The starting design is an antibody Fv modelled against a heavy-metal-associated domain-containing protein from Acidithiobacillus.

Target sequence: MVHAASATSIFKVPSMSCGDKACETAIYIALHRMPGVEHIRIDDMKRTVTVTYDSKKMSAPVLLRTFQRIGYPASLVHG

Starting design: VH: DVQLKQSGPGLVQPSQSLSITCTVSGFSLSTSVIHWVRQSPGKGLEWLGVILPAGMTLYNAAFISRLTISKDNSKSQVFFKMNSLQANDTGIYYCGRTEGRSGIAYWGQGTSVTVSS VL: DIQMTQTTSSLSASLGDRVTISCRASQDIYGRLNWYQQKPDGTVKLLIYYASNLASGVPSRFSGSGSGTDYSLTISNLEQEDIATYFCQQGEGLPLTFGGGTKLEIK

Here is the predicted structure of the unmutated complex.
Amino acid sequence: MVHAASATSIFKVPSMSCGDKACETAIYIALHRMPGVEHIRIDDMKRTVTVTYDSKKMSAPVLLRTFQRIGYPASLVHG
Amino acid sequence: DVQLKQSGPGLVQPSQSLSITCTVSGFSLSTSVIHWVRQSPGKGLEWLGVILPAGMTLYNAAFISRLTISKDNSKSQVFFKMNSLQANDTGIYYCGRTEGRSGIAYWGQGTSVTVSS
Amino acid sequence: DIQMTQTTSSLSASLGDRVTISCRASQDIYGRLNWYQQKPDGTVKLLIYYASNLASGVPSRFSGSGSGTDYSLTISNLEQEDIATYFCQQGEGLPLTFGGGTKLEIK
């Protein structure tokens, strides 16, 4: 294995109740501490969260469970 | 249908602690974002902090050393505690719930707090 | 911290008038601007979110506009029930911050 496999998943988060930085900050902190997470982009207008991660350490199903656990149920749109 | 009802004392002695309970109905606290805001004659409306669905809190840095927000989802209650009150903490304290992409869509009735000299 | 300025602290208008209340942010807030109505009894209601979206149950005579640092709340066809203080609030940065308020009185 000569290259770490980064994956990107896009999640729709319909219940994202963020009209402000407080919700974005909380989602960021919760995801950022997960193993293998490399980059997080939150788009509150689209209610999407884009996560780039090391596919050896993290997966979309685990990220979906994390969204559920923090109270922002999500669905996978891409990746 | 959606309500946030506040309790707590109206008159507080200097250096004492303020405790307010915000009891919610018409929605699940476990999926909700609850903010605390106060209004004072000297500084107008000030955001104090927020508690998020899973219980994570974020505080205004000006209050972080003396403010604790917590909740009990099964009782539908959010608890606000602020220590070491002084006269300039006199004001009206509100809890409020966000909805969707909106700001604070539902507000409690407010708790009027007077810190006597 | 992002400072929110409402330079007009009070204003008087007549029933049926159209008024505009201004709010300015100390930096770009990218449309993350909410408007609240506080009635004389202290009750607070969200009117406008994300600069221009009307909150649920709010009459269409309320509207919001603006971008960047400059935002406005417009109330057309003023009614007696519109006697209140109006606050803007930015959601782009922590701490969340509010304007100083504009008290509306009806002659």

All structures and binding changes described here are computed predictions, not measurements. Residues are numbered sequentially along each chain, and those of the binder are labelled VH or VL.

CDR-H2 lays a nonpolar surface against the target: VH Leu52, Met56 and Leu58 cover a helix bearing Ala22, Thr25, Ala26 and Ile29, while VH Pro53 and Ala54 meet target Tyr72 and Ile70. In CDR-H3, VH Thr98 and Gly100 hydrogen-bond to the target's loop backbone at Ser17 and Cys18, and VH Arg101 lies near target Arg47. VL Arg32 forms salt bridges with target Glu24 and Asp44, VL Tyr50 rests on target Met45, and CDR-L3 engages target Asp20 and Lys21.

VL Gly93→Tyr, in CDR-L3, is predicted to destabilize the complex. The glycine only grazes target Lys21, and with tyrosine the binder cannot be placed reliably. The loop may need a small or flexible residue here. The starting design remains the running best.

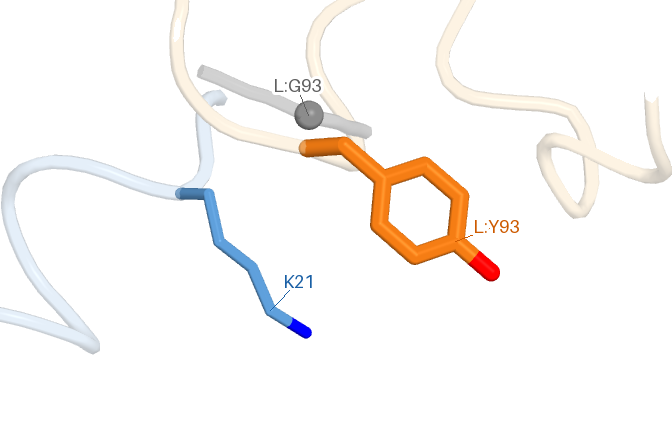
VL Gly93→Tyr beside target Lys21, with the old side chain in gray, the new one in orange and target residues in blue. Only one of the repeated predictions is pictured each time, with dashes for its possible hydrogen bonds; the discussion ignores those that don't recur across predictions.

VH Arg101→Tyr/VL Gly91→Leu leaves predicted stability about the same and is not carried forward. VH Tyr101 replaces a like-charge approach to target Arg47 with packing and a hydrogen bond. VL Leu91 keeps the backbone hydrogen bond to target Lys21 and adds packing against Asp20. These contacts look favorable, yet bring no net benefit.

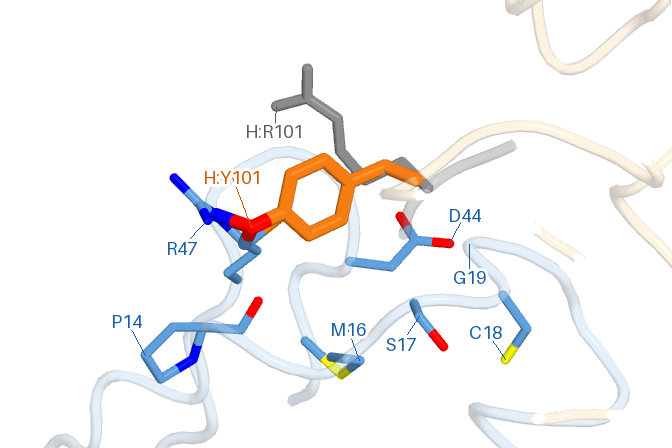
VH Arg101→Tyr with target residues including Ser17, Asp44 and Arg47.

On its own, VL Gly91→Leu gives a predicted loss. The glycine bonds to the backbone of target Lys21, whereas this variant has no dependable binding geometry. Since the same leucine is tolerated alongside VH Tyr101, that tyrosine may offset a cost of added bulk in CDR-L3.

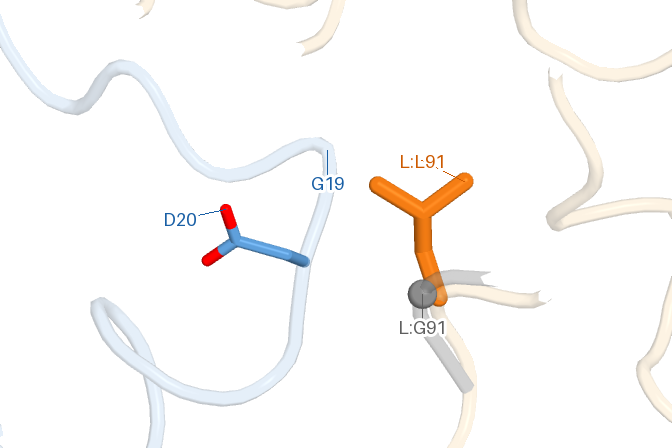
VL Gly91→Leu next to target Gly19 and Asp20.

The CDR-H2 substitution VH Val50→Phe is predicted to destabilize the complex. Valine makes only marginal contact with target Ala22, and the phenylalanine variant's position on the target is uncertain. The ring may be too large for the site, although no reliable structure confirms this.

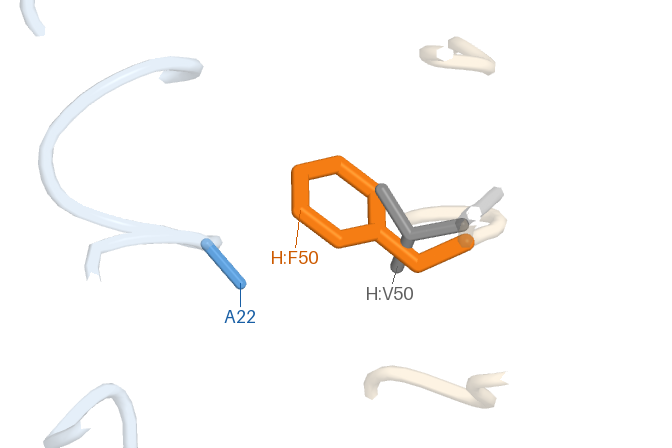
VH Val50→Phe near target Ala22.

With VH Met56→Ile/Gly100→Asn, predicted binding is essentially unchanged. The shorter, branched isoleucine gives up methionine's packing on target Ala26 and Ile29, merely brushing Ala26. At VH position 100, a backbone hydrogen bond to target Cys18 gives way to one with Arg47. Losses and gains may cancel, and neither substitution is kept.

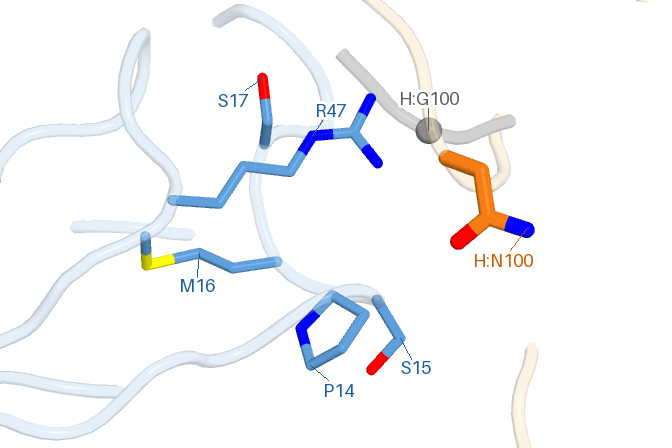
VH Gly100→Asn with target Pro14 through Ser17 and Arg47.

VL Arg32→Lys, in CDR-L1, is predicted to be neutral and is not adopted. Lysine preserves the salt bridges to target Glu24 and Asp44 and avoids arginine's close approach to target Lys21, while VL Leu96 loses its packing on target Asp20. Either positive side chain appears to serve the acidic patch in this background.

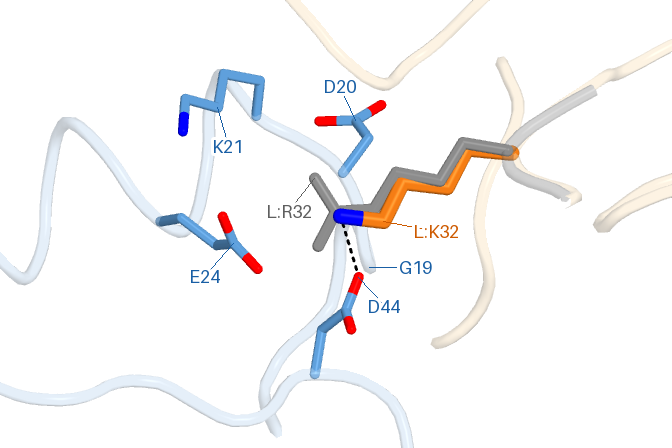
VL Arg32→Lys among target residues including Lys21, Glu24 and Asp44.

For VH Leu52→Phe/Pro53→Gly, the prediction shows no appreciable change in stability. Phenylalanine keeps the contact with target Ala26 and reaches Tyr72, which VH position 53 releases on losing its proline ring. The binder shifts, moving VH Ala54 from target Ile70 to Arg69. The new arrangement seems an even trade, and the starting design stays the running best.

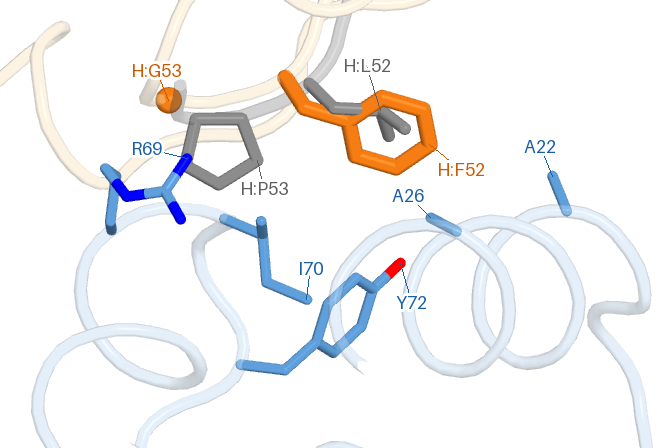
VH Leu52→Phe/Pro53→Gly, with the old binder laid onto the new pose, near target Ala26, Arg69, Ile70 and Tyr72.

VH Ala54→Gly is predicted to stabilize the complex and becomes the running best. Alanine packs against target Ile70, whereas glycine forms a backbone-to-backbone hydrogen bond with it. Removing the methyl group probably lets CDR-H2 approach or turn in a way that suits this bond.

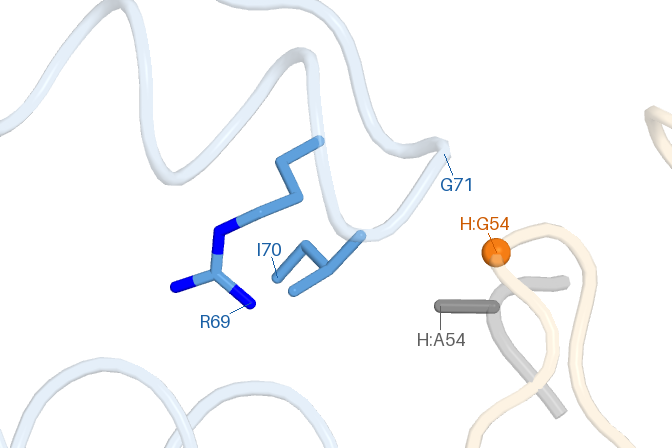
VH Ala54→Gly beside target Arg69, Ile70 and Gly71.

In this new background, VL Ile29→Val makes no real difference to predicted binding and is set aside. Neither side chain at this CDR-L1 position holds a persistent contact with the target, consistent with a conservative change having little effect.

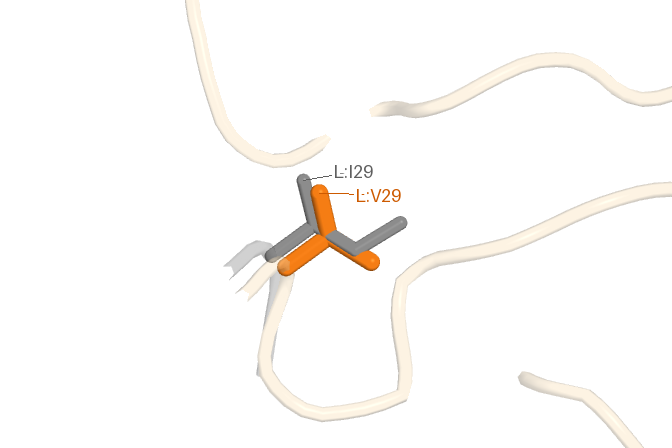
VL Ile29→Val, with no target residue close enough to be drawn.

VL Leu94→Glu produces a large predicted loss. In the running best, this CDR-L3 leucine lies against target Lys21, Ala22 and Thr25, but the variant finds no well-defined placement. Although glutamate could in principle pair with the lysine, the site seems to favor nonpolar packing, and partly burying a carboxylate would be costly.

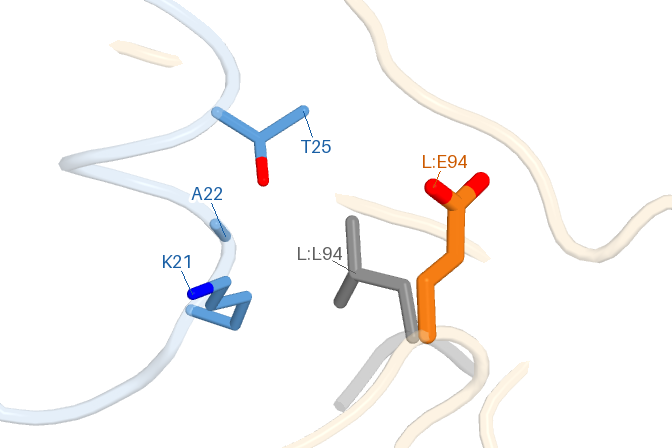
VL Leu94→Glu, with the variant laid onto the earlier design's pose, beside target Lys21, Ala22 and Thr25.

The pair VH Arg101→Pro/VL Arg32→Lys is predicted to destabilize the complex. In the running best, VH Arg101 packs against target Ser17 and Met45 and forms a salt bridge and a hydrogen bond with Asp44. Proline offers only a backbone hydrogen bond to target Cys18. VL Lys32 pairs with target Asp44, where the arginine it replaces makes only glancing contacts nearby. The earlier tolerance of this lysine points toward proline as the cause, though the background differs.

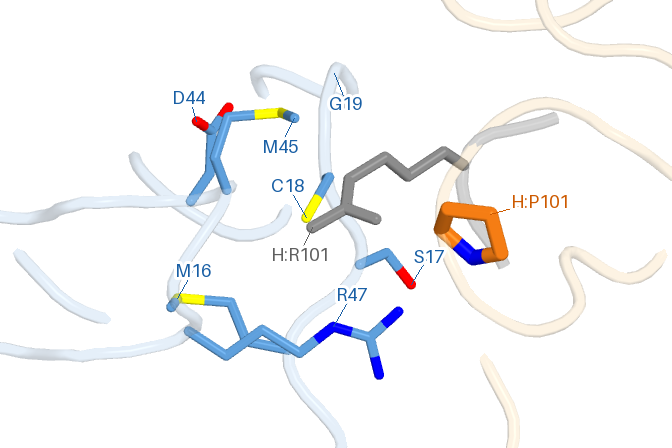
VH Arg101→Pro with target residues including Ser17, Cys18, Asp44 and Met45.

VH His35→Lys/Leu58→Met yields a predicted gain, and both substitutions enter the running best. In CDR-H1, lysine turns a hydrogen bond with target Asp20 into a salt bridge. In CDR-H2, methionine moves the packing from target Ala22 and Thr25 to Thr25 and Ala26. VH Val33, Trp47 and Leu52 gain contacts with target Cys18, Ala22 and Tyr72, respectively, while VH Met56 leaves target Ile29. Charge pairing and a closer fit may both contribute, but this variant cannot separate them.

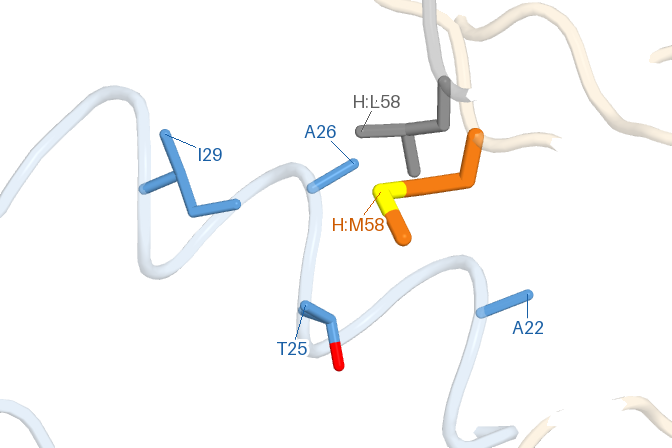
VH Leu58→Met against target Ala22, Thr25, Ala26 and Ile29.

VH Pro53→Leu/VL Leu96→Ile is predicted to destabilize the complex severely. VH Leu53 still covers target Gly71 and Tyr72, while VL Ile96 keeps target Asp20 but loses Ala22. The framework residue VH Trp47 also loses target Ala22, and VL Arg32 comes close to the like-charged target Lys21. Looser packing or the loss of proline's rigidity could be responsible, and neither substitution can be singled out.

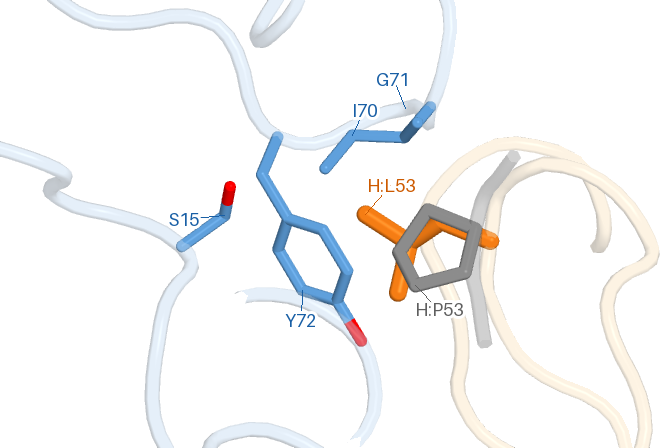
VH Pro53→Leu with target Ser15, Ile70, Gly71 and Tyr72.

In CDR-H3, VH Gly100→Arg brings a predicted gain and is carried forward. Glycine lightly touches target Ser17 and Cys18, and arginine only skims Ser17. The contacts do not explain the improvement.

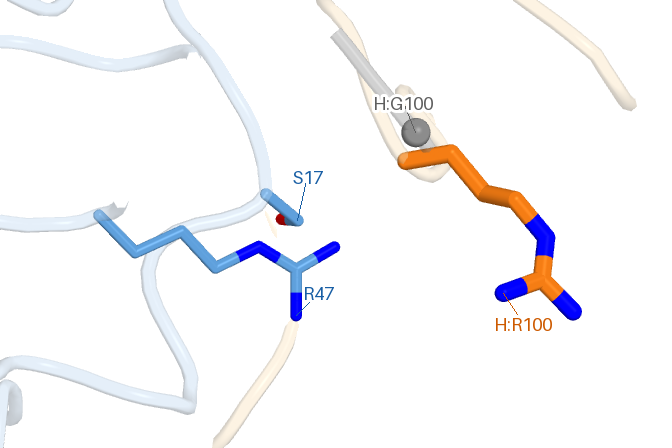
VH Gly100→Arg near target Ser17 and Arg47.

VH Met58→Leu, which restores the starting residue, causes a large predicted loss. Packing returns from target Thr25 and Ala26 to Ala22 and Thr25, VH Met56 loses target Ile27, and VL Arg32 nears target Lys21. This single substitution shows that methionine matters in the current background, plausibly because its flexible, unbranched chain fits along the helix better than leucine does.

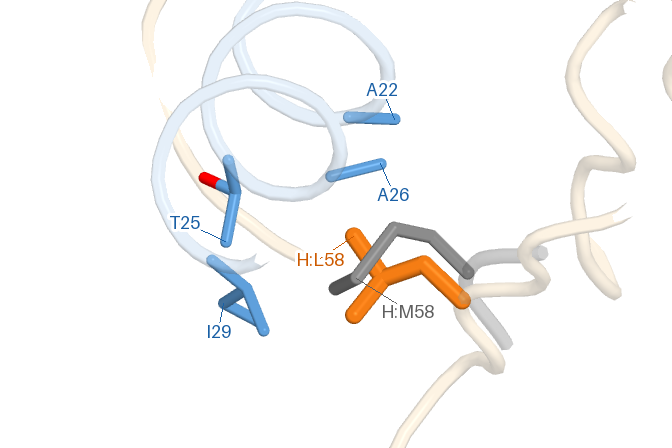
VH Met58→Leu against target Ala22, Thr25, Ala26 and Ile29.

Together, VH Leu52→Met/Glu99→Gln are predicted to destabilize the complex. Methionine meets target Cys23, Ala26 and Tyr72 just as leucine does, and VH position 99 stays at the fringe of target Ser17. The differences lie elsewhere: VH Met56 loses target Ile27 and Ile70, and VH Arg100 gains a backbone bond to target Ser17 but approaches Arg47. Disturbed neighboring packing and charge repulsion may account for the loss.

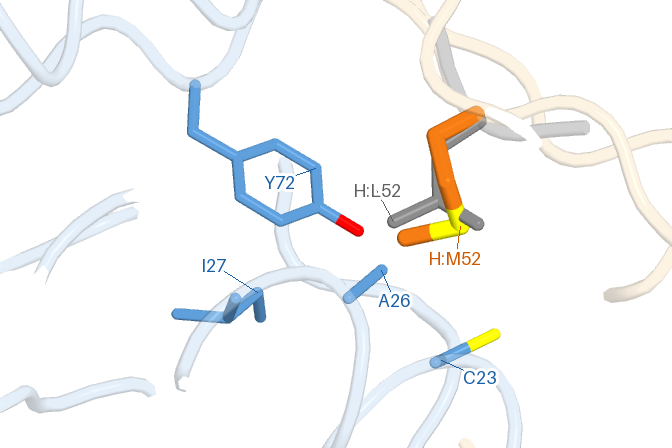
VH Leu52→Met with target Cys23, Ala26, Ile27 and Tyr72.

The variant VH Arg100→Ile/VL Gly93→Asp shows a large predicted loss. Isoleucine adds packing and a backbone hydrogen bond at target Ser17, and aspartate, like glycine, hardly reaches target Lys21, so the contacts offer no clear cause. Either substitution could contribute, since one removes a favorable arginine and the other alters a glycine whose replacement by tyrosine is also unfavorable.

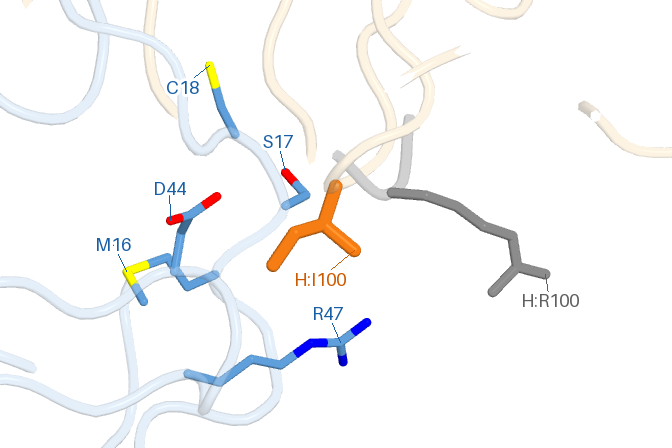
VH Arg100→Ile with target residues including Ser17, Cys18 and Arg47.

VH Glu99→Gln alone leaves predicted stability about level, and the running best stands. Both side chains make only slight contact with target Serine 17, so the charge here seems unimportant. By inference, the loss with VH Leu52→Met/Glu99→Gln stems from the methionine, alone or in combination.

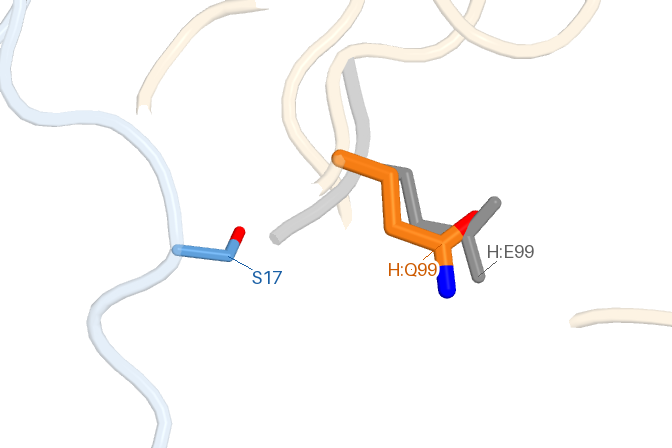
VH Glu99→Gln near target Ser17.

The best design overall carries VH His35→Lys/Ala54→Gly/Leu58→Met/Gly100→Arg with an unchanged VL. It shows a large predicted gain over the start, and its interface is modelled with confidence.

Final design: VH: DVQLKQSGPGLVQPSQSLSITCTVSGFSLSTSVIKWVRQSPGKGLEWLGVILPGGMTMYNAAFISRLTISKDNSKSQVFFKMNSLQANDTGIYYCGRTERRSGIAYWGQGTSVTVSS VL: DIQMTQTTSSLSASLGDRVTISCRASQDIYGRLNWYQQKPDGTVKLLIYYASNLASGVPSRFSGSGSGTDYSLTISNLEQEDIATYFCQQGEGLPLTFGGGTKLEIK

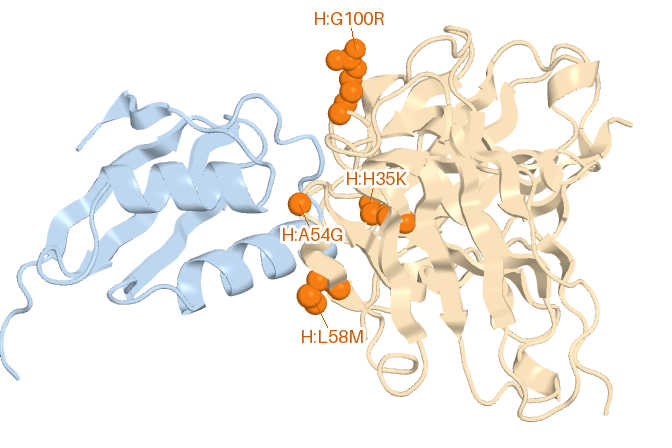
The whole final complex, with the target in pale blue, the binder in pale orange and the side chains that differ from the start as orange spheres.

Against this target, the predictions favor a closely fitted nonpolar CDR-H2 over the helix from Ala22 to Ala30 and the neighboring Ile70 to Tyr72 segment. VH Leu52, Pro53, Met56 and Met58 supply that surface, with the clearest evidence for methionine at position 58, while VH Gly54 allows a backbone hydrogen bond to target Ile70. VH Trp47, VL Leu94 and VL Leu96 complete the packing around target Ala22, and VL Tyr50 covers target Met45.

The target's acidic residues are met by positive side chains: VH Lys35 for Asp20, although its benefit is never isolated, and VL Arg32 for Glu24 and Asp44. Backbone hydrogen bonds tie VH Arg101 and Ser102 to target Ser17, and VL Gly91 to target Lys21. Arginine is favored over glycine at VH position 100, without an evident structural reason.

The predictions argue against a negative charge at VL position 94, large aromatic rings at VH position 50 or VL position 93, and leucine alone at VL position 91. Paired substitutions also advise caution with VH Met52, Leu53, Ile100 and Pro101, and with VL Asp93 and Ile96. Added contacts do not guarantee a predicted gain, and even an exchange between similar nonpolar side chains can be costly along the target helix.